The target is a bacterial Ldh family oxidoreductase.

Target sequence: MSDTPKLETITHDPDFLEHCYRKVLLALEFSDEHAQIVAACVSDGDRNGKLTQGMGVFEIPVLLARTGTMDVEAIPEIVDDGPTWVVVDAYRSSGQWAVSMAMEAAIEKARTSAIAIGFVRNFNDAGAFGTYVRLAAREGMFALATNNSLPLVSPWGGMENVLSGAPFAAASPGGEHPPIVSDIQAIEVHDGDLSEAYFQGMKLKGEFLVNPDTGELTADPAPYFQQMDDYGRISDCTAPTVFGTPRMYAFNLFTEMLSTLINPGARSSPDTPGPPSYWLEPRDEPLTGGACMIVIDPSHWMPAEEPGQKSDRLVEQVKAARRRPGVDEIFLPGERGWKAMERAEPVQILPAHWESFVQIVESVGLTISGLKADFDSA

Starting binder sequence: MIEEKAKELAEKMKESYKNGEFTYEIIKEFMSEISEIEEESTTKEEAYAVFKLRALFLILSYIEMEKS

Predicted starting complex, target first:
């Protein structure tokens, strides 16, 4: 047997990583509050144990700040509200700040009025929406949240990308067991899946591509993934992608309806610019569509502890189901991430994410060792 | 010129991956080469080319991790 080293994740202290994120953002001229919020949202992804949500996406706010596509000096504002609604304009600030502001306001309004809806417009990226719905679950409330994004998916029956693989998250209060947190993309396949299948010489798990010559569905990315433009775009597939099923397509449109059609000033996905403009061009107009959240405080019509008790019973009944061979435990969505966050467990980072992050740190005139010394002395 | 350097490095990374040569030491070397290209970038088009090059670097490394 060869002893050739294998790639392994690297374990890090999440408090230290959050410190590093904040310091890098400050070096990029984010204000103290802006940097703290964005760093906390990225760190939430690390702490939740999702290898592709934390450090791996930190380069996005860095890119947006460096290109001026994000206005790091802008401050999101509540531009309209009432007893049960809030509208936040991000003014091209980070989505993390604006969505956090809207979620916190919606939580407070639900505390008073039982139900509140929040809208956010005029931002590029807000990270994982599980971050925001967990805020409500910590307050004993239910929340759902979604946004639209770039036109990267074809409608069912189509062969042209006009819609997005929108995120949809929801969380309910927990009890002795963690809150149930659903945090999904409303698609079956995205660029990472396409790249993985292509580079491993495999087919997709289903017929999620449209042959651009015949209009027939296919699972084979190879004919369509070969020609990259001069800039080495790996994730661009020349075949349109589909939602996987008509049911997923219909569910995806629910996210568009909430995020844009009833959101003042938001753009639908077909009106949202694609790459490179999405990443590179500051605009006088909103660059992305919108976000929506709905928060419900059930303590208005039932005892405050009862939702968590009912959740515990459901979790126990689900976990008691007969398991398929080889399955040691049934997990609820969000269970493992919530436990990891509660225990403040060390986080796992991919080697390439780490090396990319170190380069970002050095590019702003900092060093990991300097940041460690600073962190340890505080 | 930076776009051409980025395209050449992208092909080198793809070939290294296909040849089974995508080790942690090679990952560090590729990140160093990406950094050099990024330092020479002066336009938004060049910055986007570097961003895509980093995306390729990250996805190939992730896929290699999955094989382990």
């Amino acid at each position: 047997m060869s002893d050739t080293p294998k790639l392994e994740t690297i374990t890090h202290d999440p408090d230290f990583l959050e410190h590093c994120y904040r310091k890098v953002l400050l070096a990029l001229e984010f204000s103290d509050e802006h940097a703290q919020i964005v760093a906390a949202c990225v760190s939430d992804g690390d702490r939740n144990g999702k290898l592709t949500q934390g450090m791996g996406v930190f380069e996005i706010p860095v890119l947006l700040a460096r290109t001026g596509t994000m206005d790091v000096e802008a401050i999101p504002e509540i531009v309209d509200d009432g007893p049960t609604w809030v509208v936040v304009d991000a003014y091209r600030s980070s989505g993390q700040w604006a969505v956090s502001m809207a979620m916190e306001a919606a939580i407070e309004k639900a505390r008073t009025s039982a139900i509140a809806i929040g809208f956010v417009r005029n931002f590029n990226d807000a990270g994982a929406f599980g971050t925001y719905v967990r805020l409500a679950a910590r307050e004993g409330m239910f929340a759902l949240a979604t946004n639209n994004s770039l036109p990267l998916v074809s409608p069912w029956g189509g062969m042209e990308n006009v819609l997005s693989g929108a995120p949809f998250a929801a969380a309910s209060p927990g009890g002795e067991h963690p809150p149930i947190v659903s945090d999904i993309q409303a698609i079956e396949v995205h660029d990472g899946d396409l790249s993985e299948a292509y580079f491993q010489g495999m087919k997709l798990k289903g017929e999620f591509l449209v042959n651009p010559d015949t209009g027939e569905l296919t699972a084979d990315p190879a004919p369509y993934f070969q020609q990259m433009d001069d800039y080495g775009r790996i994730s661009d597939c020349t075949a349109p992608t589909v939602f996987g099923t008509p049911r997923m397509y219909a569910f995806n449109l629910f996210t568009e309806m909430l995020s844009t059609l009833i959101n003042p000033g938001a753009r639908s996905s077909p009106d949202t610019p694609g790459p490179p403009s999405y990443w590179l061009e500051p605009r006088d107009e909103p660059l992305t569509g919108g976000a929506c959240m709905i928060v419900i405080d059930p303590s208005h019509w039932m005892p405050a502890e009862e939702p968590g008790q009912k959740s515990d019973r459901l979790v126990e009944q689900v976990k008691a189901a007969r398991r398929r061979p080889g399955v040691d435990e049934i997990f609820l969505p969000g269970e493992r991430g919530w436990k990891a966050m509660e225990r403040a467990e060390p986080v796992q980072i991919l080697p390439a994410h780490w090396e990319s992050f170190v380069q970002i740190v050095e590019s702003v005139g900092l060093t990991i060792s300097g940041l460690k010394a600073d962190f340890d002395s505080a | 010129m930076i776009e051409e350097k980025a395209k050449e490095l992208a092909e080198k990374m793809k070939e290294s991956y296909k040849n089974g040569e995508f080790t942690y030491e090679i990952i560090k070397e590729f990140m160093s080469e990406i950094s050099e290209i990024e330092e020479e970038s002066t336009t938004k088009e060049e910055a986007y080319a570097v961003f895509k090059l980093r995306a390729l670097f990250l996805i190939l490394s992730y896929i290699e991790m999955e094989k382990s």

However plausible they seem, all structures and binding effects here are computed, not measured.

## Step 1: Position 60

Problem: Binder Leu60, in helix 3, rests against the target's Phe199. Is the leucine 60 to lysine variant predicted to bind better, worse or the same as the starting design?

Solution: Far worse, and the edit is dropped. No reliable bound arrangement emerges, so there are no new contacts to inspect. A charged amine is probably a poor substitute for a nonpolar side chain beside this aromatic ring.

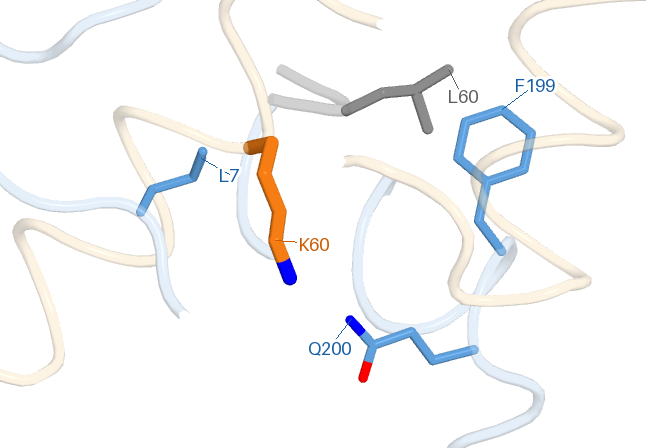
Leucine 60 to lysine near the target's Leu7, Phe199 and Gln200, with the old side chain gray, the new one orange and target residues blue. Dashes in these pictures mark polar contacts in a single prediction; only those that persist from model to model count as bonds in the text.

## Step 2: Position 45

Problem: Binder Glu45, in helix 3, only grazes the target's Leu280. Is glutamate 45 to leucine predicted to be a gain-of-affinity edit?

Solution: No, predicted affinity is essentially unchanged, so Glu45 stays. The leucine just brushes the target's Pro276 and Leu280. This position seems too peripheral for a greasier side chain to bury much surface.

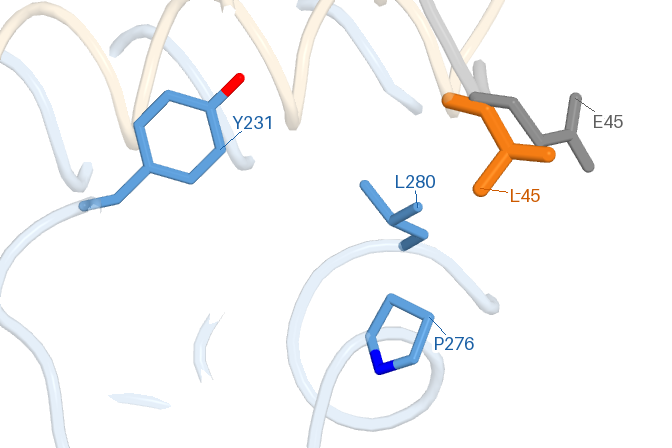
Glutamate 45 to leucine, with the target's Tyr231, Pro276 and Leu280.

## Step 3: Position 27

Problem: Binder Ile27, in helix 2, lies against the target's Leu7 and Ala352. True or false: isoleucine 27 to arginine weakens predicted binding.

Solution: False; predicted binding barely shifts, and Ile27 stays. The arginine trades those nonpolar contacts for a salt bridge with the target's Glu355, while binder Tyr24 loses its hydrogen bond to that glutamate and binder Lys28 loses touch with it. The new charge pair may merely make up for what it displaces.

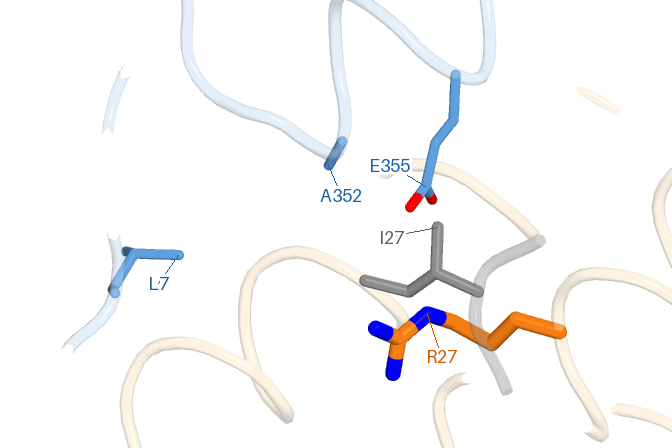
Isoleucine 27 to arginine, with the target's Leu7, Ala352 and Glu355.

## Step 4: Position 54

Problem: Binder Arg54, in helix 3, forms a salt bridge with the target's Glu59 and hydrogen bonds to its Ser356 and Gln359. What is the computed verdict on arginine 54 to lysine?

Solution: Beneficial, and this becomes the best design so far. Lysine keeps the salt bridge and the bond to Gln359, gives up those to Ser356, and nestles against Glu59. Elsewhere, binder Tyr24 reaches the target's Ile10, and binder Leu56 its Tyr231. The slimmer cation may let the helices settle more closely while still pairing with the acid.

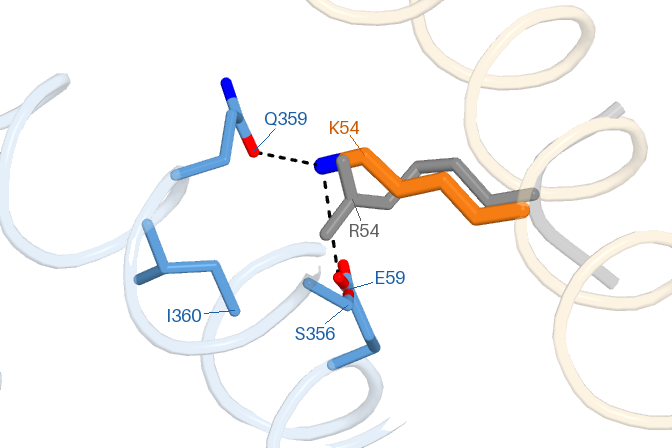
Arginine 54 to lysine, with the target's Glu59, Ser356, Gln359 and Ile360.

## Step 5: Position 31

Problem: Binder Met31, in helix 2, lies along the target's Glu355, Ser356 and Gln359. Will methionine 31 to phenylalanine let the modelled binder engage the target more strongly?

Solution: No, less strongly in the model, so Met31 stays. The ring meets the same residues. Binder Lys67 gains contact with the target's Gln200, while binder Tyr24 leaves the target's Ile10. These shifts do not clearly explain the loss, though a rigid ring may adapt less readily than methionine in this particular design.

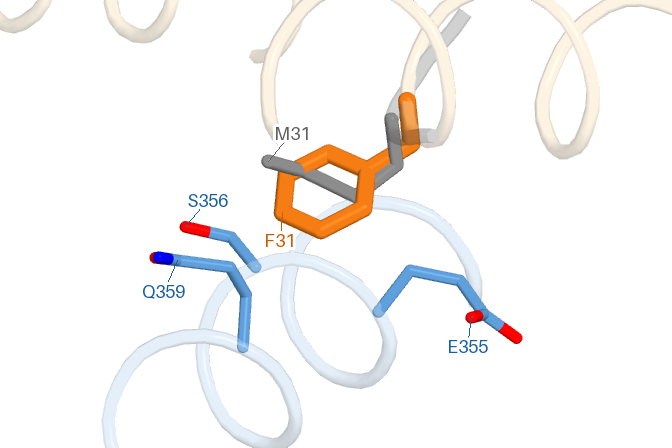
Methionine 31 to phenylalanine, with the target's Glu355, Ser356 and Gln359.

## Step 6: Position 57

Problem: Binder Phe57, in helix 3, covers the target's Ala352. Claim: the phenylalanine 57 to aspartate variant and the best design so far are predicted to bind about equally. True or false?

Solution: False; the variant is predicted to bind far worse and is discarded. The model cannot place it on the target with any certainty. Aspartate likely leaves a gap and puts a charge against a methyl group, and losing the ring may also loosen the binder's own fold.

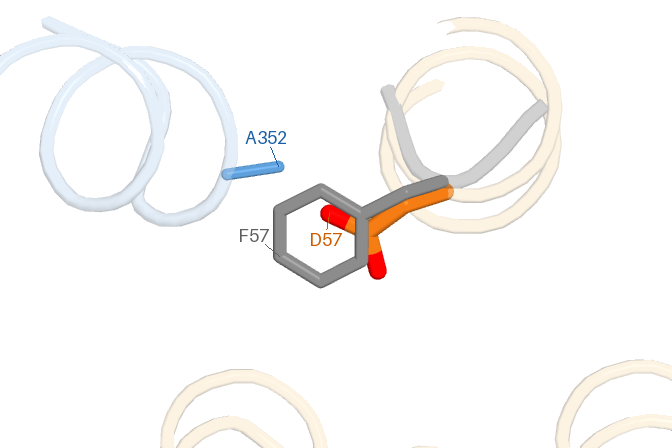
Phenylalanine 57 to aspartate, with the target's Ala352.

## Step 7: Positions 27, 48 and 60

Problem: The edits are isoleucine 27 to threonine, tyrosine 48 to phenylalanine and leucine 60 to isoleucine. Binder Ile27 now touches the target's Leu7, Ala352 and Glu355. Binder Tyr48, in helix 3, hydrogen bonds to the target's Asp236 and leans on its Pro276, Trp279 and Leu280, while binder Leu60 meets its Phe199. Is predicted binding better, worse or the same?

Solution: Far worse, and none is kept. Thr27 only skims the target's Leu7, Phe48 keeps the nonpolar contacts without the hydrogen bond, and Ile60 still meets the target's Phe199. Binder Glu11 also nears the target's like-charged Asp230. Any of these changes could contribute, so no single edit can be blamed.

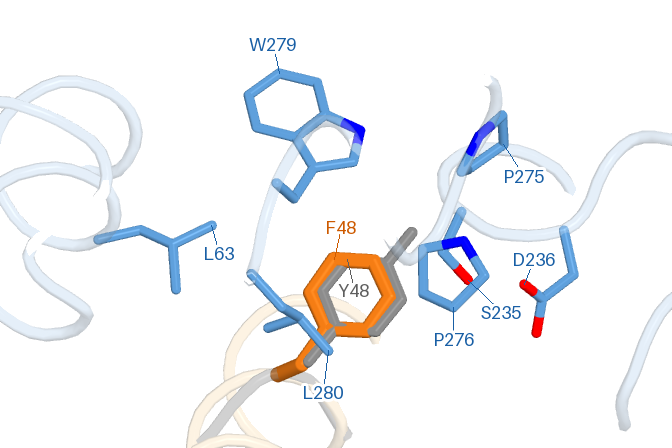
Tyrosine 48 to phenylalanine, with the target's Leu63, Ser235, Asp236, Pro275, Pro276, Trp279 and Leu280.

## Step 8: Position 47

Problem: Binder Ala47, in helix 3, makes faint contact with the target's Leu63. Does alanine 47 to serine raise predicted affinity?

Solution: No, it reduces predicted affinity, so Ala47 stays. Serine merely grazes the target's Leu280. Binder Glu38 loses its salt bridge with the target's Arg66, and binder Lys44 swaps backbone hydrogen bonds to the target's Thr67 and Leu280 for a salt bridge with its Glu281. Serine favors helices less than alanine does, which may unsettle this end of the binder.

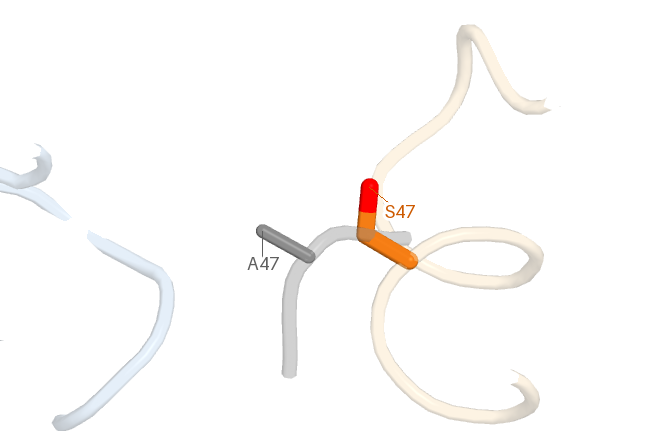
Alanine 47 to serine, with no target residue close enough to be drawn.

## Step 9: Position 49

Problem: Binder Ala49, in helix 3, now scarcely reaches the target's Tyr231. True or false: alanine 49 to isoleucine makes this a weaker binder in the model.

Solution: False, it becomes a stronger predicted binder and the best design so far. Isoleucine sits against the Tyr231 ring, although binder Leu56 loses contact with it. The larger side chain plausibly covers the ring better in this design.

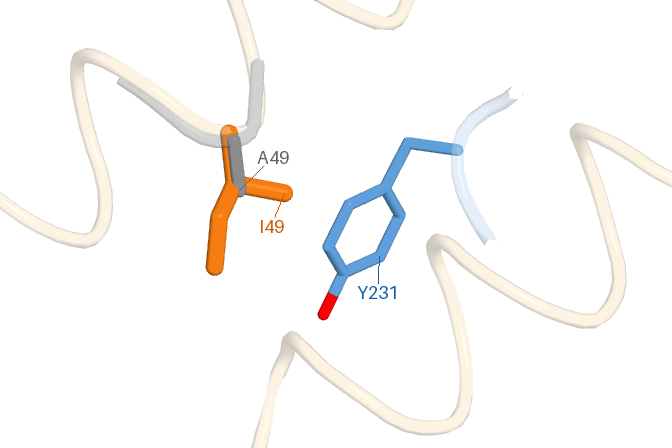
Alanine 49 to isoleucine, with the target's Tyr231.

## Step 10: Positions 23, 38 and 58

Problem: Binder Thr23, in a loop, touches the target's Thr4. Binder Glu38, in helix 2, forms a salt bridge with the target's Arg66 and a hydrogen bond to its Gln359. Binder Leu58, in helix 3, abuts the target's Ala352 and His353. What is the computed verdict on threonine 23 to serine, glutamate 38 to aspartate and leucine 58 to isoleucine together?

Solution: Beneficial, and all three enter the best design so far. Ser23 just brushes the target's Leu7, while Asp38 and Ile58 keep their predecessors' partners. Binder Lys54 gains a hydrogen bond to the target's Ser356, and binder Leu56 returns to its Tyr231, though binder Ile27 leaves its Ala352. The overall fit may be closer, but no edit can be credited alone.

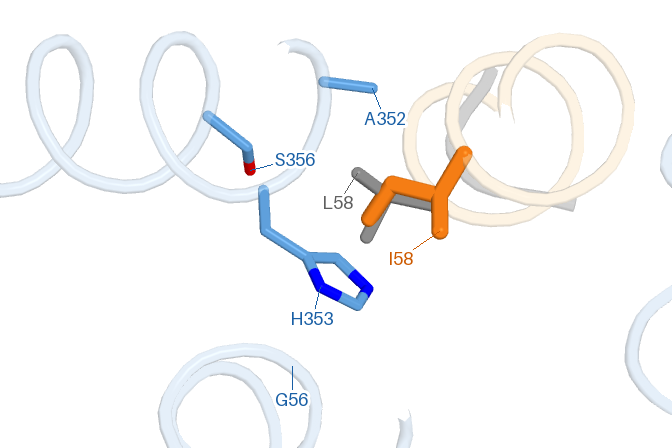
Leucine 58 to isoleucine, with the target's Gly56, Ala352, His353 and Ser356.

## Step 11: Position 31

Problem: Binder Met31 still lies along the target's Glu355, Ser356 and Gln359. In this updated design, is methionine 31 to phenylalanine expected to engage the target more strongly?

Solution: No, about as strongly in the prediction, so Met31 stays. The ring now exchanges the target's Gln359 for its Ala352, which binder Phe57 stops touching. One contact may simply replace another. Compared with step 5, this suggests that an edit's effect depends on the surrounding design.

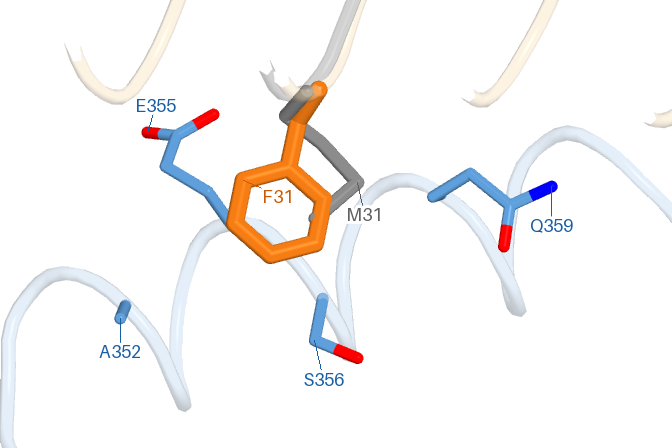
Methionine 31 to phenylalanine, with the target's Ala352, Glu355, Ser356 and Gln359.

## Step 12: Positions 38, 57 and 63

Problem: The edits are aspartate 38 to asparagine, phenylalanine 57 to proline and isoleucine 63 to leucine. Binder Asp38 holds the target's Arg66 and Gln359, and binder Phe57 covers its Ala352. Binder Ile63, in helix 3, meets the target's Glu196, Phe199 and Gln200. Claim: predicted binding stays about equal. True or false?

Solution: False; the variant is predicted to bind far worse and is set aside. Asn38 has no lasting target contact, Pro57 hardly reaches the target's Ala352, and Leu63 keeps the same partners. The lost salt bridge and a helix-disrupting proline are both likely causes, though neither is isolated.

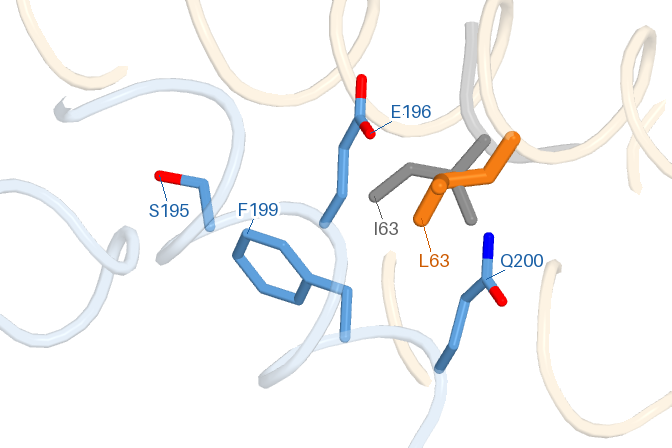
Isoleucine 63 to leucine, with the target's Ser195, Glu196, Phe199 and Gln200.

## Step 13: Positions 49, 63 and 66

Problem: Binder Ile49 touches the target's Tyr231, and binder Ile63 its Glu196, Phe199 and Gln200. Binder Glu66, also in helix 3, has no consistent partner on the target. With isoleucine 49 to alanine, isoleucine 63 to leucine and glutamate 66 to lysine, is predicted binding better, worse or the same?

Solution: About the same, so none is adopted. Ala49 still contacts the target's Tyr231, Leu63 loses its Gln200 contact, and Lys66 forms a salt bridge with the target's Glu196. Gains and losses may cancel, or isoleucine at 49 may matter less in this design.

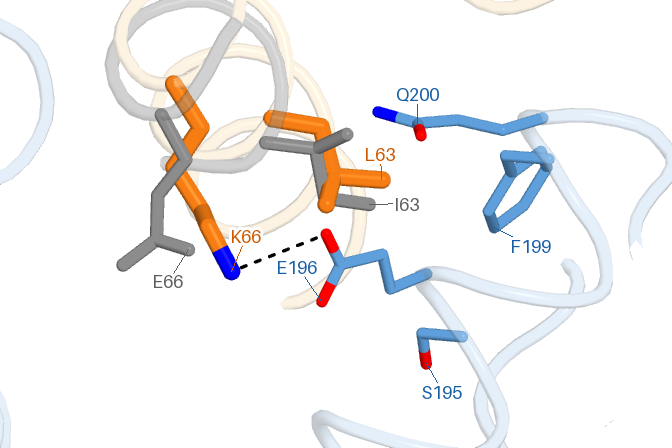
Isoleucine 63 to leucine and glutamate 66 to lysine, with the target's Ser195, Glu196, Phe199 and Gln200.

## What the predictions favor

The best design overall comes from step 10 and is predicted to bind far better than the start, with a confidently modelled interface. It carries Ser23, Asp38, Ile49, Lys54 and Ile58.

Final binder sequence: MIEEKAKELAEKMKESYKNGEFSYEIIKEFMSEISEIDEESTTKEEAYIVFKLKALFIILSYIEMEKS

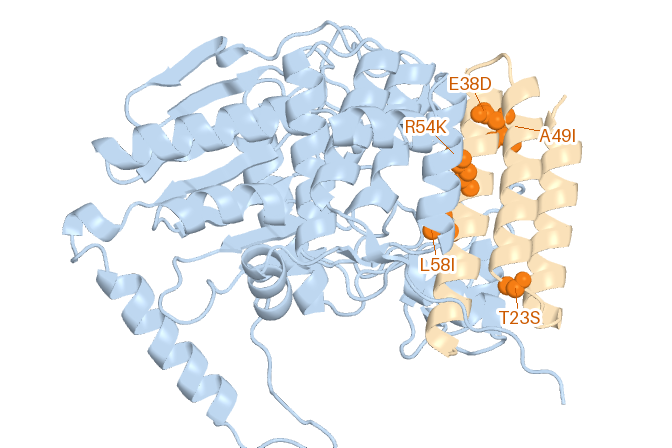
The whole final complex, with the target pale blue, the binder pale orange and side chains that differ from the start as orange spheres.

Binder helix 3 carries most of the interface. The predictions favor nonpolar side chains at binder positions 56, 60 and 63 around the target's Phe199, and at 57 and 58 beside its Ala352. They favor isoleucine at 49 against the target's Tyr231, at least in one setting, and lysine over arginine at 54 opposite its Glu59.

The best design also retains an acid at 38 facing the target's Arg66, Tyr48 against its Pro276, Trp279 and Leu280, and Tyr24, Ile27 and Met31 along its Glu355.

The predictions argue against lysine at binder position 60, aspartate at 57 and serine at 47, and less directly against proline at 57. Extra bulk at 31, leucine at 45 and a salt bridge from 27 bring no predicted gain, so a new contact is best judged together with whatever it displaces.